A tyrosine near the end of the target chain sits at the centre of this site, on a strand that a binder can pair with and pack around. The target is ferrochelatase from Bacillales, and its partner is an 89-residue minibinder. All structures and binding effects here are predicted, and none is measured.

Target sequence: MRGIVLLNPNYKIGDLHTNESFAIQKIVTDKYMEEKNISPVILNPYQIHLYYTIPHELLFNLQNRKTDQIDCLVLHSPETIERFIYIYPEKWLELCGYFKEIISVATQTPVRKYEAN

Starting binder: NSEKFSYLVRINVSKIKDKDEFFRYLNDHIENDEELKKYPIALIPVAKDEKDKNIFYVFIEADSDEIAEKAAKRALELAKELFEEFLAQ

The binder's first strand makes backbone hydrogen bonds with target Arg112, Tyr114 and Ala116, and its second helix covers that tyrosine. Its second and third strands lie against a target helix running from Asn19 to Lys31. Each round edits the working design, meaning the best binder so far.

## Round 1: Tyr7 and Glu69

The edits are tyrosine 7 to leucine and glutamate 69 to isoleucine. Tyr7, on the first strand, rests against target Arg112 and Tyr114, while Glu69, on the second helix, hydrogen-bonds to the latter. Predicted binding is impaired. Leu7 keeps both neighbours, but Ile69 hardly reaches the tyrosine, and binder Arg10 loses contacts, including its salt bridge to target Glu20. Either edit could be responsible.

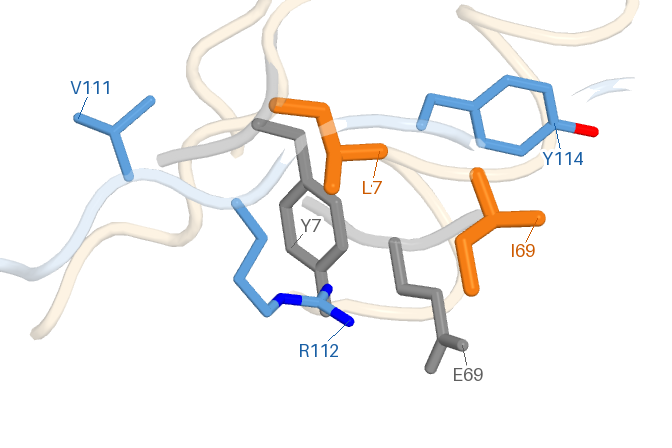
Tyrosine 7 to leucine and glutamate 69 to isoleucine, with old side chains gray, new ones orange, and target Val111, Arg112 and Tyr114 blue. Throughout, dashed lines are the polar contacts of just the one model drawn; the description keeps to bonds found in a majority of the models.

## Round 2: Leu8 and Asp49

Next come leucine 8 to isoleucine and aspartate 49 to valine. Leu8 pairs its backbone with the target strand and sets its side chain against target Glu20 and Ile24; loop residue Asp49 grazes target Asn19. Together the edits likely disfavor complex formation strongly. No reliable bound arrangement emerges, and their effects cannot be separated.

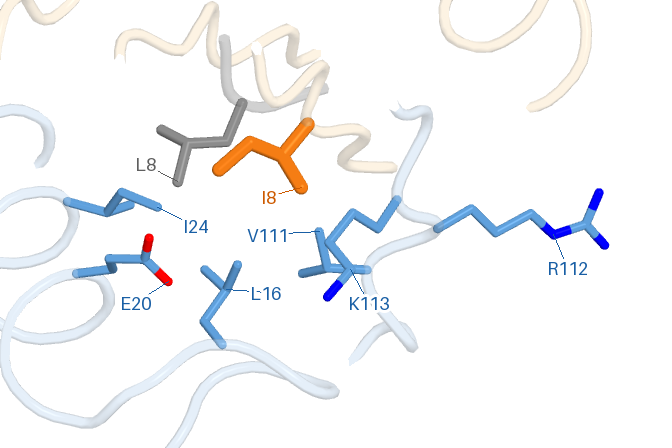
Leucine 8 to isoleucine, near target Leu16, Glu20 and Ile24.

## Round 3: Ile11 and Lys17

This round changes isoleucine 11 to valine and lysine 17 to glutamate. Ile11, on the first strand, touches target Ala116, whereas loop residue Lys17 has no lasting target contact. Predicted affinity is higher, and both edits are carried forward. Val11 still meets the alanine, and on the binder's second strand Leu43 and Pro45 take over from Ile44 against target Lys31 and Ile27. Neither edit can be credited alone.

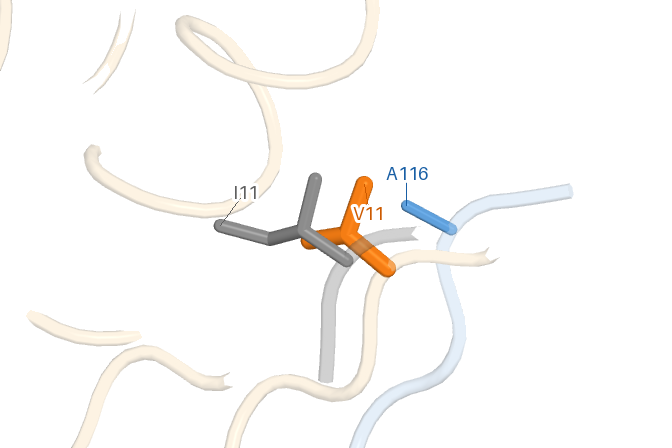
Isoleucine 11 to valine, beside target Ala116.

## Round 4: Leu8

Changing leucine 8 to valine shortens the side chain facing target Glu20 and Ile24. The change is predicted to hurt binding badly. The binder can no longer be placed with confidence, suggesting that this spot needs leucine's reach and shape as well as its hydrophobicity.

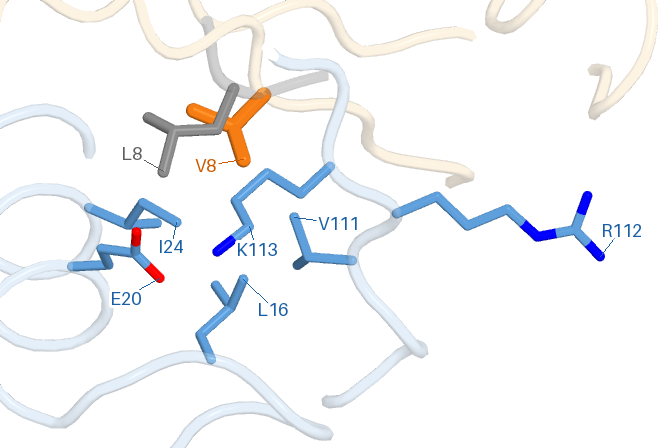
Leucine 8 to valine, near target Glu20, Ile24 and Val111.

## Round 5: Leu76

The edit is leucine 76 to phenylalanine, where the second helix meets target Tyr114 and Ala116. The computed verdict is a loss. Phe76 keeps both contacts, but binder Arg10 loses its salt bridge to target Glu20 and its backbone bond to target Tyr114. The larger ring may disturb the neighbouring strand pairing.

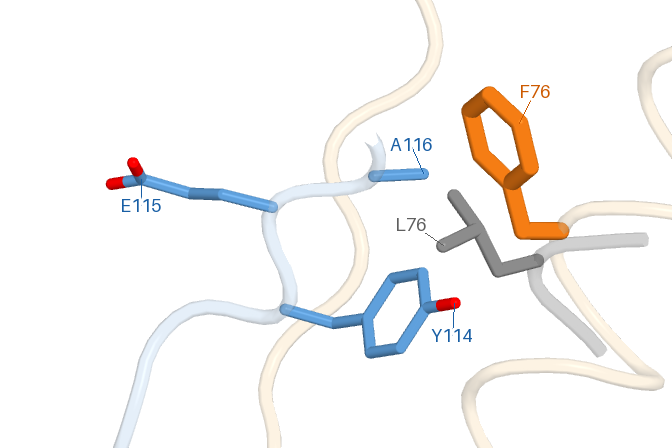
Leucine 76 to phenylalanine, beside target Tyr114, Glu115 and Ala116.

## Round 6: Val11 and Tyr57

Here valine 11 to isoleucine accompanies tyrosine 57 to histidine. Val11 touches target Ala116, and Tyr57, on the third strand, lies against target Glu20 and Ala23. The predicted effect is strongly unfavorable, with no dependable model of the complex. Since the starting binder docks with Ile11, suspicion falls on the smaller, more polar histidine, though it is not tested alone.

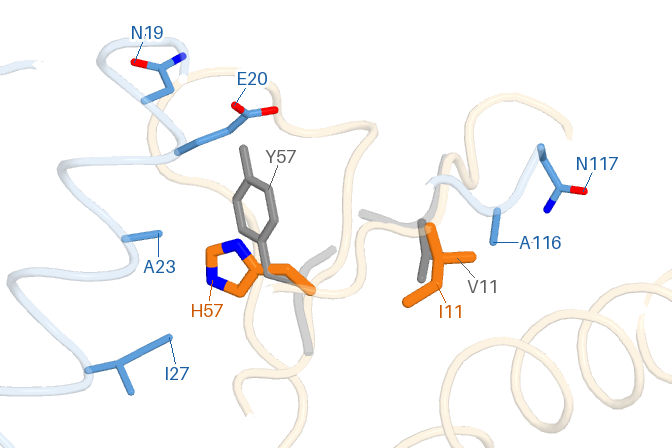
Tyrosine 57 to histidine and valine 11 to isoleucine, overlaid on the working design's pose near target Glu20, Ala23 and Ala116.

## Round 7: Val11 and Glu69

Now valine 11 to isoleucine comes with glutamate 69 to tyrosine. Val11 contacts target Ala116, and Glu69 hydrogen-bonds to target Tyr114. Modelled binding is impaired. Ile11 keeps its neighbour, Tyr69 replaces the hydrogen bond with packing, and binder Val9 and Asp49 lose packing contacts. Partly undoing round 3 could matter as much as adding the ring.

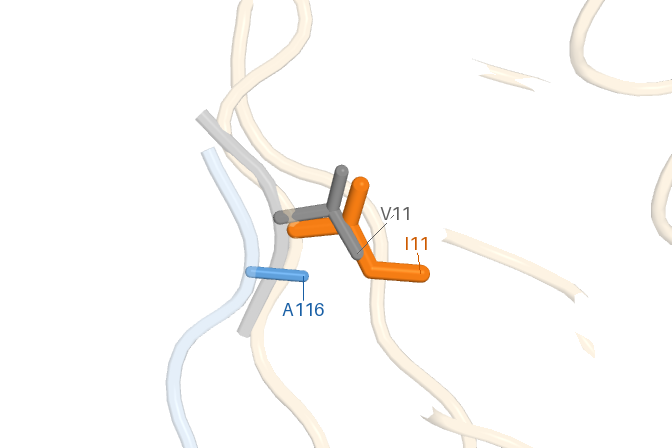
Valine 11 to isoleucine, beside target Ala116.

## Round 8: Leu8

Changing leucine 8 to lysine puts a positive charge where leucine meets target Glu20 and Ile24. This likely disfavors complex formation by a wide margin, and no convincing docked structure results. Despite the nearby glutamate, burying a charge against isoleucine probably costs too much.

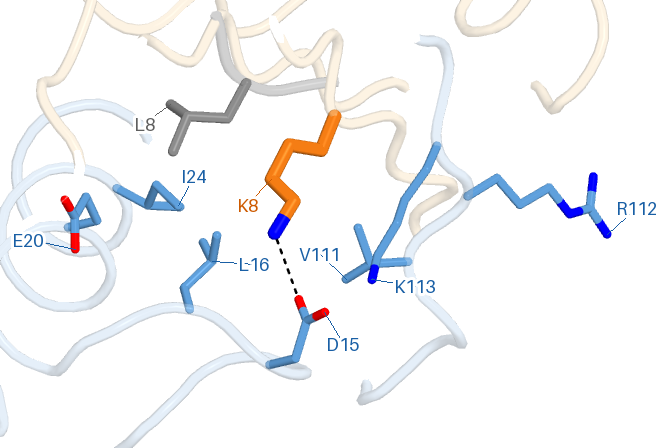
Leucine 8 to lysine, near target Asp15, Glu20 and Ile24.

## Round 9: Leu8 and Leu43

The edits are leucine 8 to phenylalanine and leucine 43 to lysine. Leu8 faces target Glu20 and Ile24, and Leu43 lies against target Ile27 and Lys31. Predicted affinity is far lower. Phe8 keeps the backbone bonds and spreads onto target Leu16, Val111, Arg112 and Lys113, while Lys43 drops out of the interface. An oversized ring or repulsion between lysines could explain this; touching more residues need not mean a better fit.

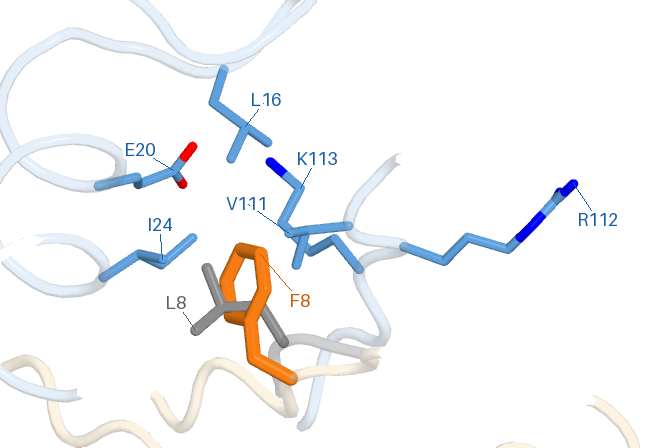
Leucine 8 to phenylalanine, among target Leu16, Ile24, Val111 and Lys113.

## Round 10: Lys73 and Leu76

On the second helix, lysine 73 to methionine joins leucine 76 to phenylalanine. Both original residues lean on target Tyr114, and Leu76 also on target Ala116. The pair is predicted to hurt binding severely, leaving the binder's placement uncertain. Phe76 alone is less damaging, so Met73 probably adds to the harm.

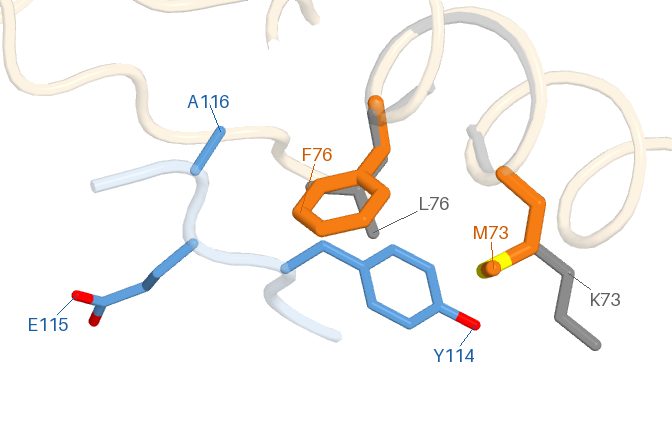
Leucine 76 to phenylalanine and lysine 73 to methionine, near target Tyr114 and Ala116.

## Round 11: Ile41

The edit is isoleucine 41 to serine, at a loop position with no persistent target contact. The computed verdict is a gain, and Ser41 joins the working design. Serine also stays off the target, and binder Tyr7 and Glu69 lose their hydrogen bonds to it, so the contacts do not explain the gain.

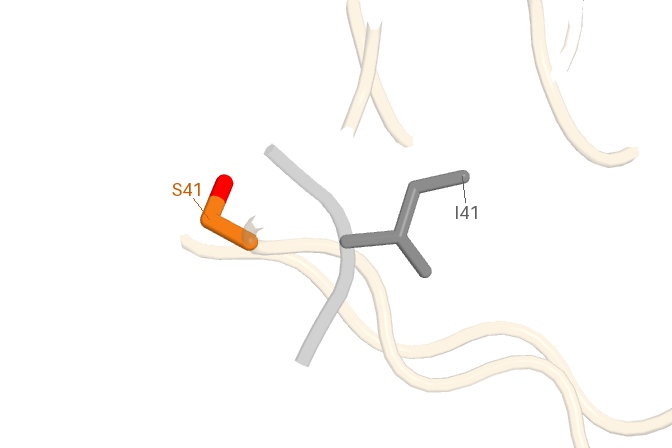
Isoleucine 41 to serine, with no target residue close enough to draw.

## Round 12: Tyr25

Changing tyrosine 25 to phenylalanine removes a hydroxyl from a first-helix residue outside the interface. The predicted effect is about nil, and Tyr25 stays. Phe25 likewise makes no stable target contact, and binder Tyr57 loses a hydrogen bond to target Asn19 at little apparent cost.

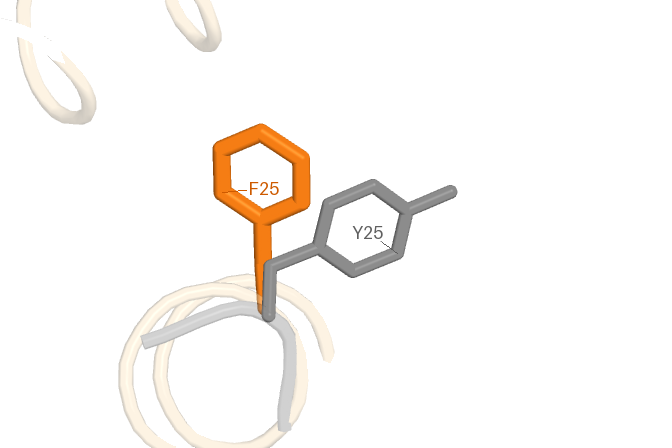
Tyrosine 25 to phenylalanine, with no target residue within drawing range.

## Round 13: Asp49

The edit is aspartate 49 to asparagine. Asp49 now rests against target Asn19 and hydrogen-bonds to it. Predicted binding is greatly impaired, and no trustworthy complex emerges. The two side chains are similar in size, which suggests that the carboxylate itself matters.

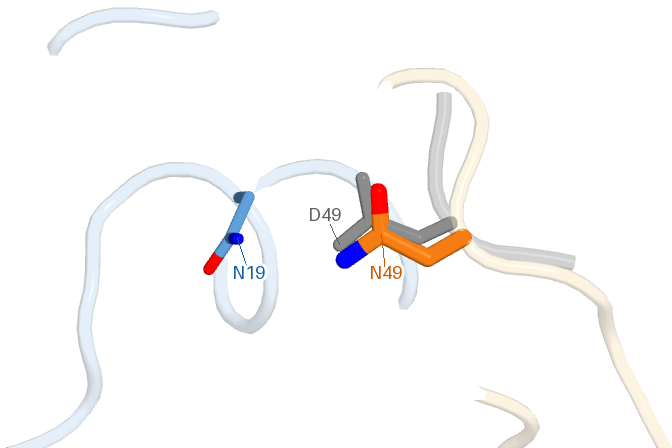
Aspartate 49 to asparagine, beside target Asn19.

## Round 14: Asp49

Changing aspartate 49 to serine offers a short hydroxyl in place of the carboxylate bonded to target Asn19. This likely disfavors complex formation sharply. Ser49 loses hold of the asparagine, binder Lys51 takes over that contact, and binder Arg10 loses its salt bridge to target Glu20. Aspartate may help set the loop's position.

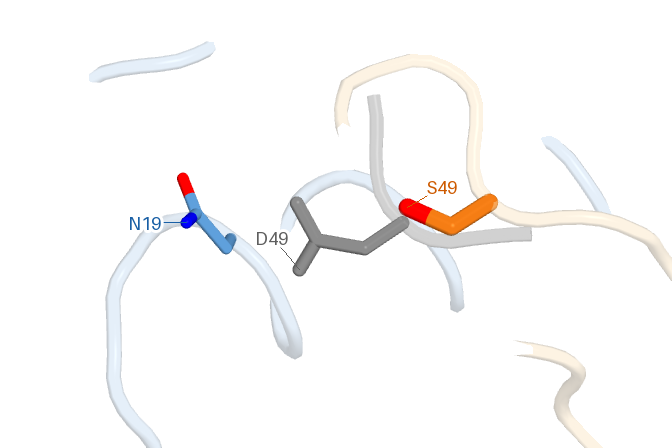
Aspartate 49 to serine, beside target Asn19.

## Round 15: Pro45

The edit is proline 45 to valine, where the second strand touches target Ile27. Predicted affinity is far higher, and Val45 is carried forward. It touches the same isoleucine, while binder Asn12 trades a backbone hydrogen bond with target Ala116 for one to target Asn117. Valine favors strands and supplies the backbone NH that proline lacks, so a more regular sheet is a plausible reason.

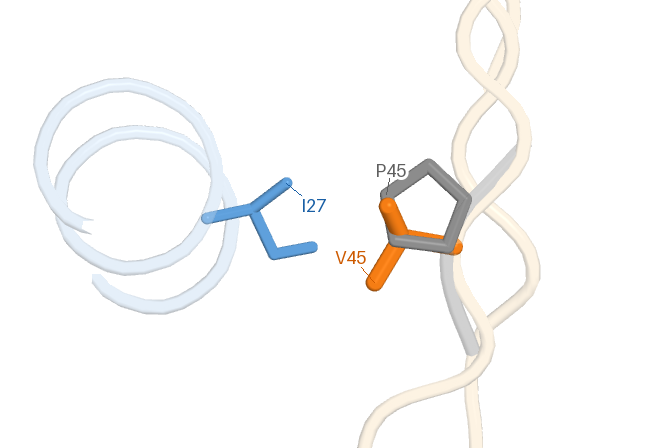
Proline 45 to valine, beside target Ile27.

## Round 16: Asp49

With Val45 in place, aspartate 49 to asparagine is tried again. Asp49 still hydrogen-bonds to target Asn19. The change is predicted to hurt binding greatly. This time the binder docks, but Asn49 only brushes its partner, again pointing to a need for the carboxylate.

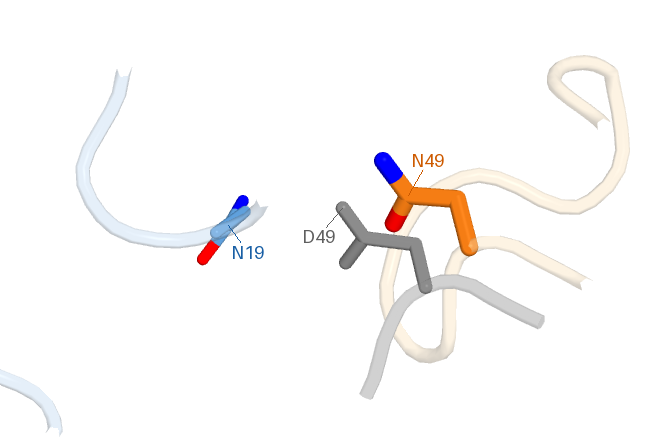
Aspartate 49 to asparagine, shown with target Asn19.

## Round 17: Tyr7

The edit is tyrosine 7 to asparagine. Tyr7 lies against target Arg112 and Tyr114 and once more hydrogen-bonds to the arginine. The computed verdict is a loss. Asn7 retains only the contact with target Tyr114, probably because it is too short to span both residues.

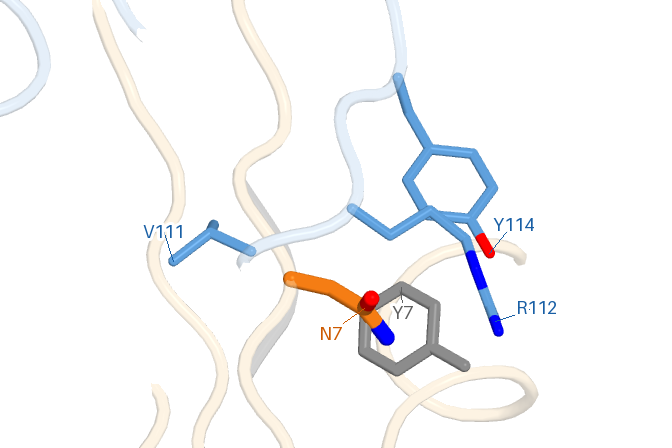
Tyrosine 7 to asparagine, near target Val111, Arg112 and Tyr114.

## Round 18: Asp65

Changing aspartate 65 to glutamate lengthens a second-helix residue that forms a salt bridge with target Arg112. The predicted effect is essentially neutral, so Asp65 stays. Glu65 makes the same bridge, suggesting that the flexible arginine accommodates either length.

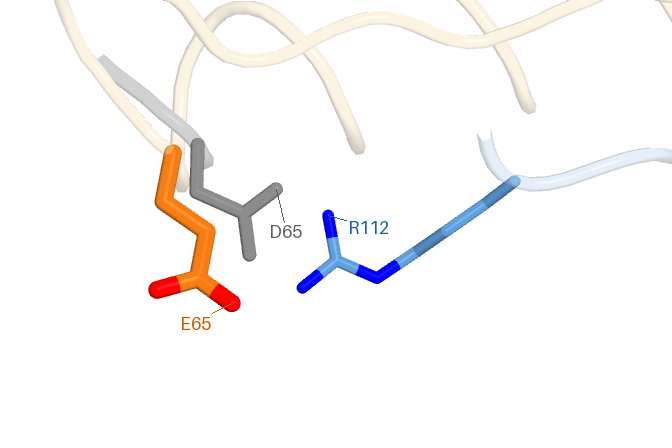
Aspartate 65 to glutamate, beside target Arg112.

## Round 19: Phe59 and Leu76

The edits are phenylalanine 59 to aspartate and leucine 76 to tyrosine. Phe59, on the third strand, covers target Ile24, Ile27 and Val28, while Leu76 meets target Tyr114 and Ala116. Predicted binding is severely impaired, with no well-defined complex. A charge on that hydrophobic patch is probably costly, and a ring at position 76 may crowd the site, but their shares are unknown.

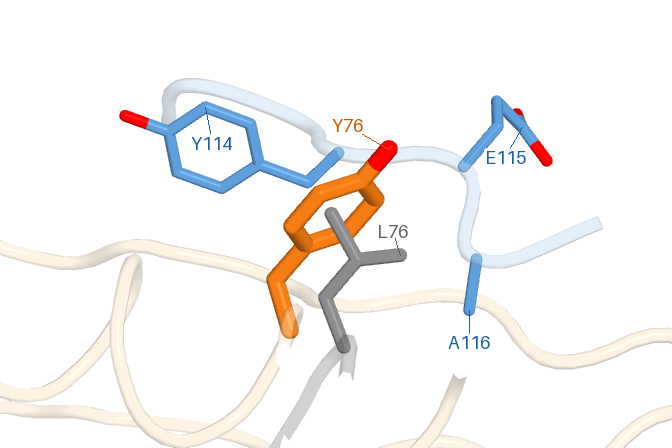
Leucine 76 to tyrosine, near target Tyr114, Glu115 and Ala116.

## The resulting design

The best design overall carries isoleucine 11 to valine, lysine 17 to glutamate, isoleucine 41 to serine and proline 45 to valine. Its predicted binding is far better than the starting binder's, and its interface is modelled with confidence.

Final binder: NSEKFSYLVRVNVSKIEDKDEFFRYLNDHIENDEELKKYPSALIVVAKDEKDKNIFYVFIEADSDEIAEKAAKRALELAKELFEEFLAQ

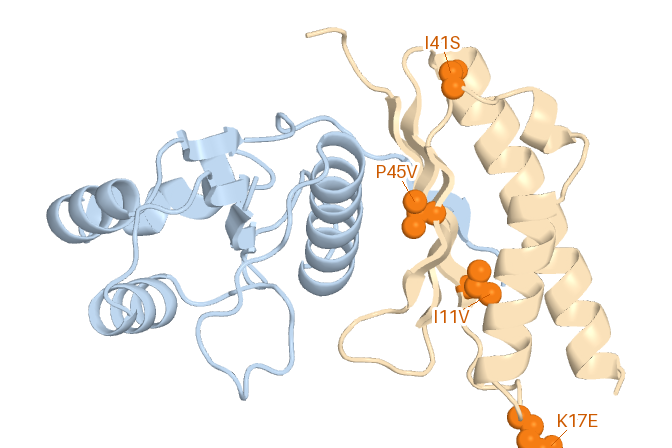
The whole final complex, with the target pale blue, the binder pale orange, and side chains that differ from the start as orange spheres.

## What this target wants

The predictions favor a binder strand, residues 6 to 12, paired with the target backbone around Tyr114. Leucine suits position 8: valine and lysine each fare far worse, as do isoleucine and phenylalanine alongside other edits. Binder Tyr7 spans target Arg112 and Tyr114, while binder Arg10 forms salt bridges with target Glu20 and Glu115. On the binder's second helix, the predictions favor leucine over an aromatic ring at 76 and accept either acidic residue at 65.

Against the target helix, they favor a largely hydrophobic sheet face built from binder Leu43, Val45, Tyr57 and Phe59, although only Val45 is supported by an isolated edit. Beside that face, binder position 49 calls for aspartate opposite target Asn19. The choices to avoid, by these predictions, are proline at 45, asparagine or serine at 49, extra bulk at 76, and charged side chains aimed at the hydrophobic patch around target Ile24.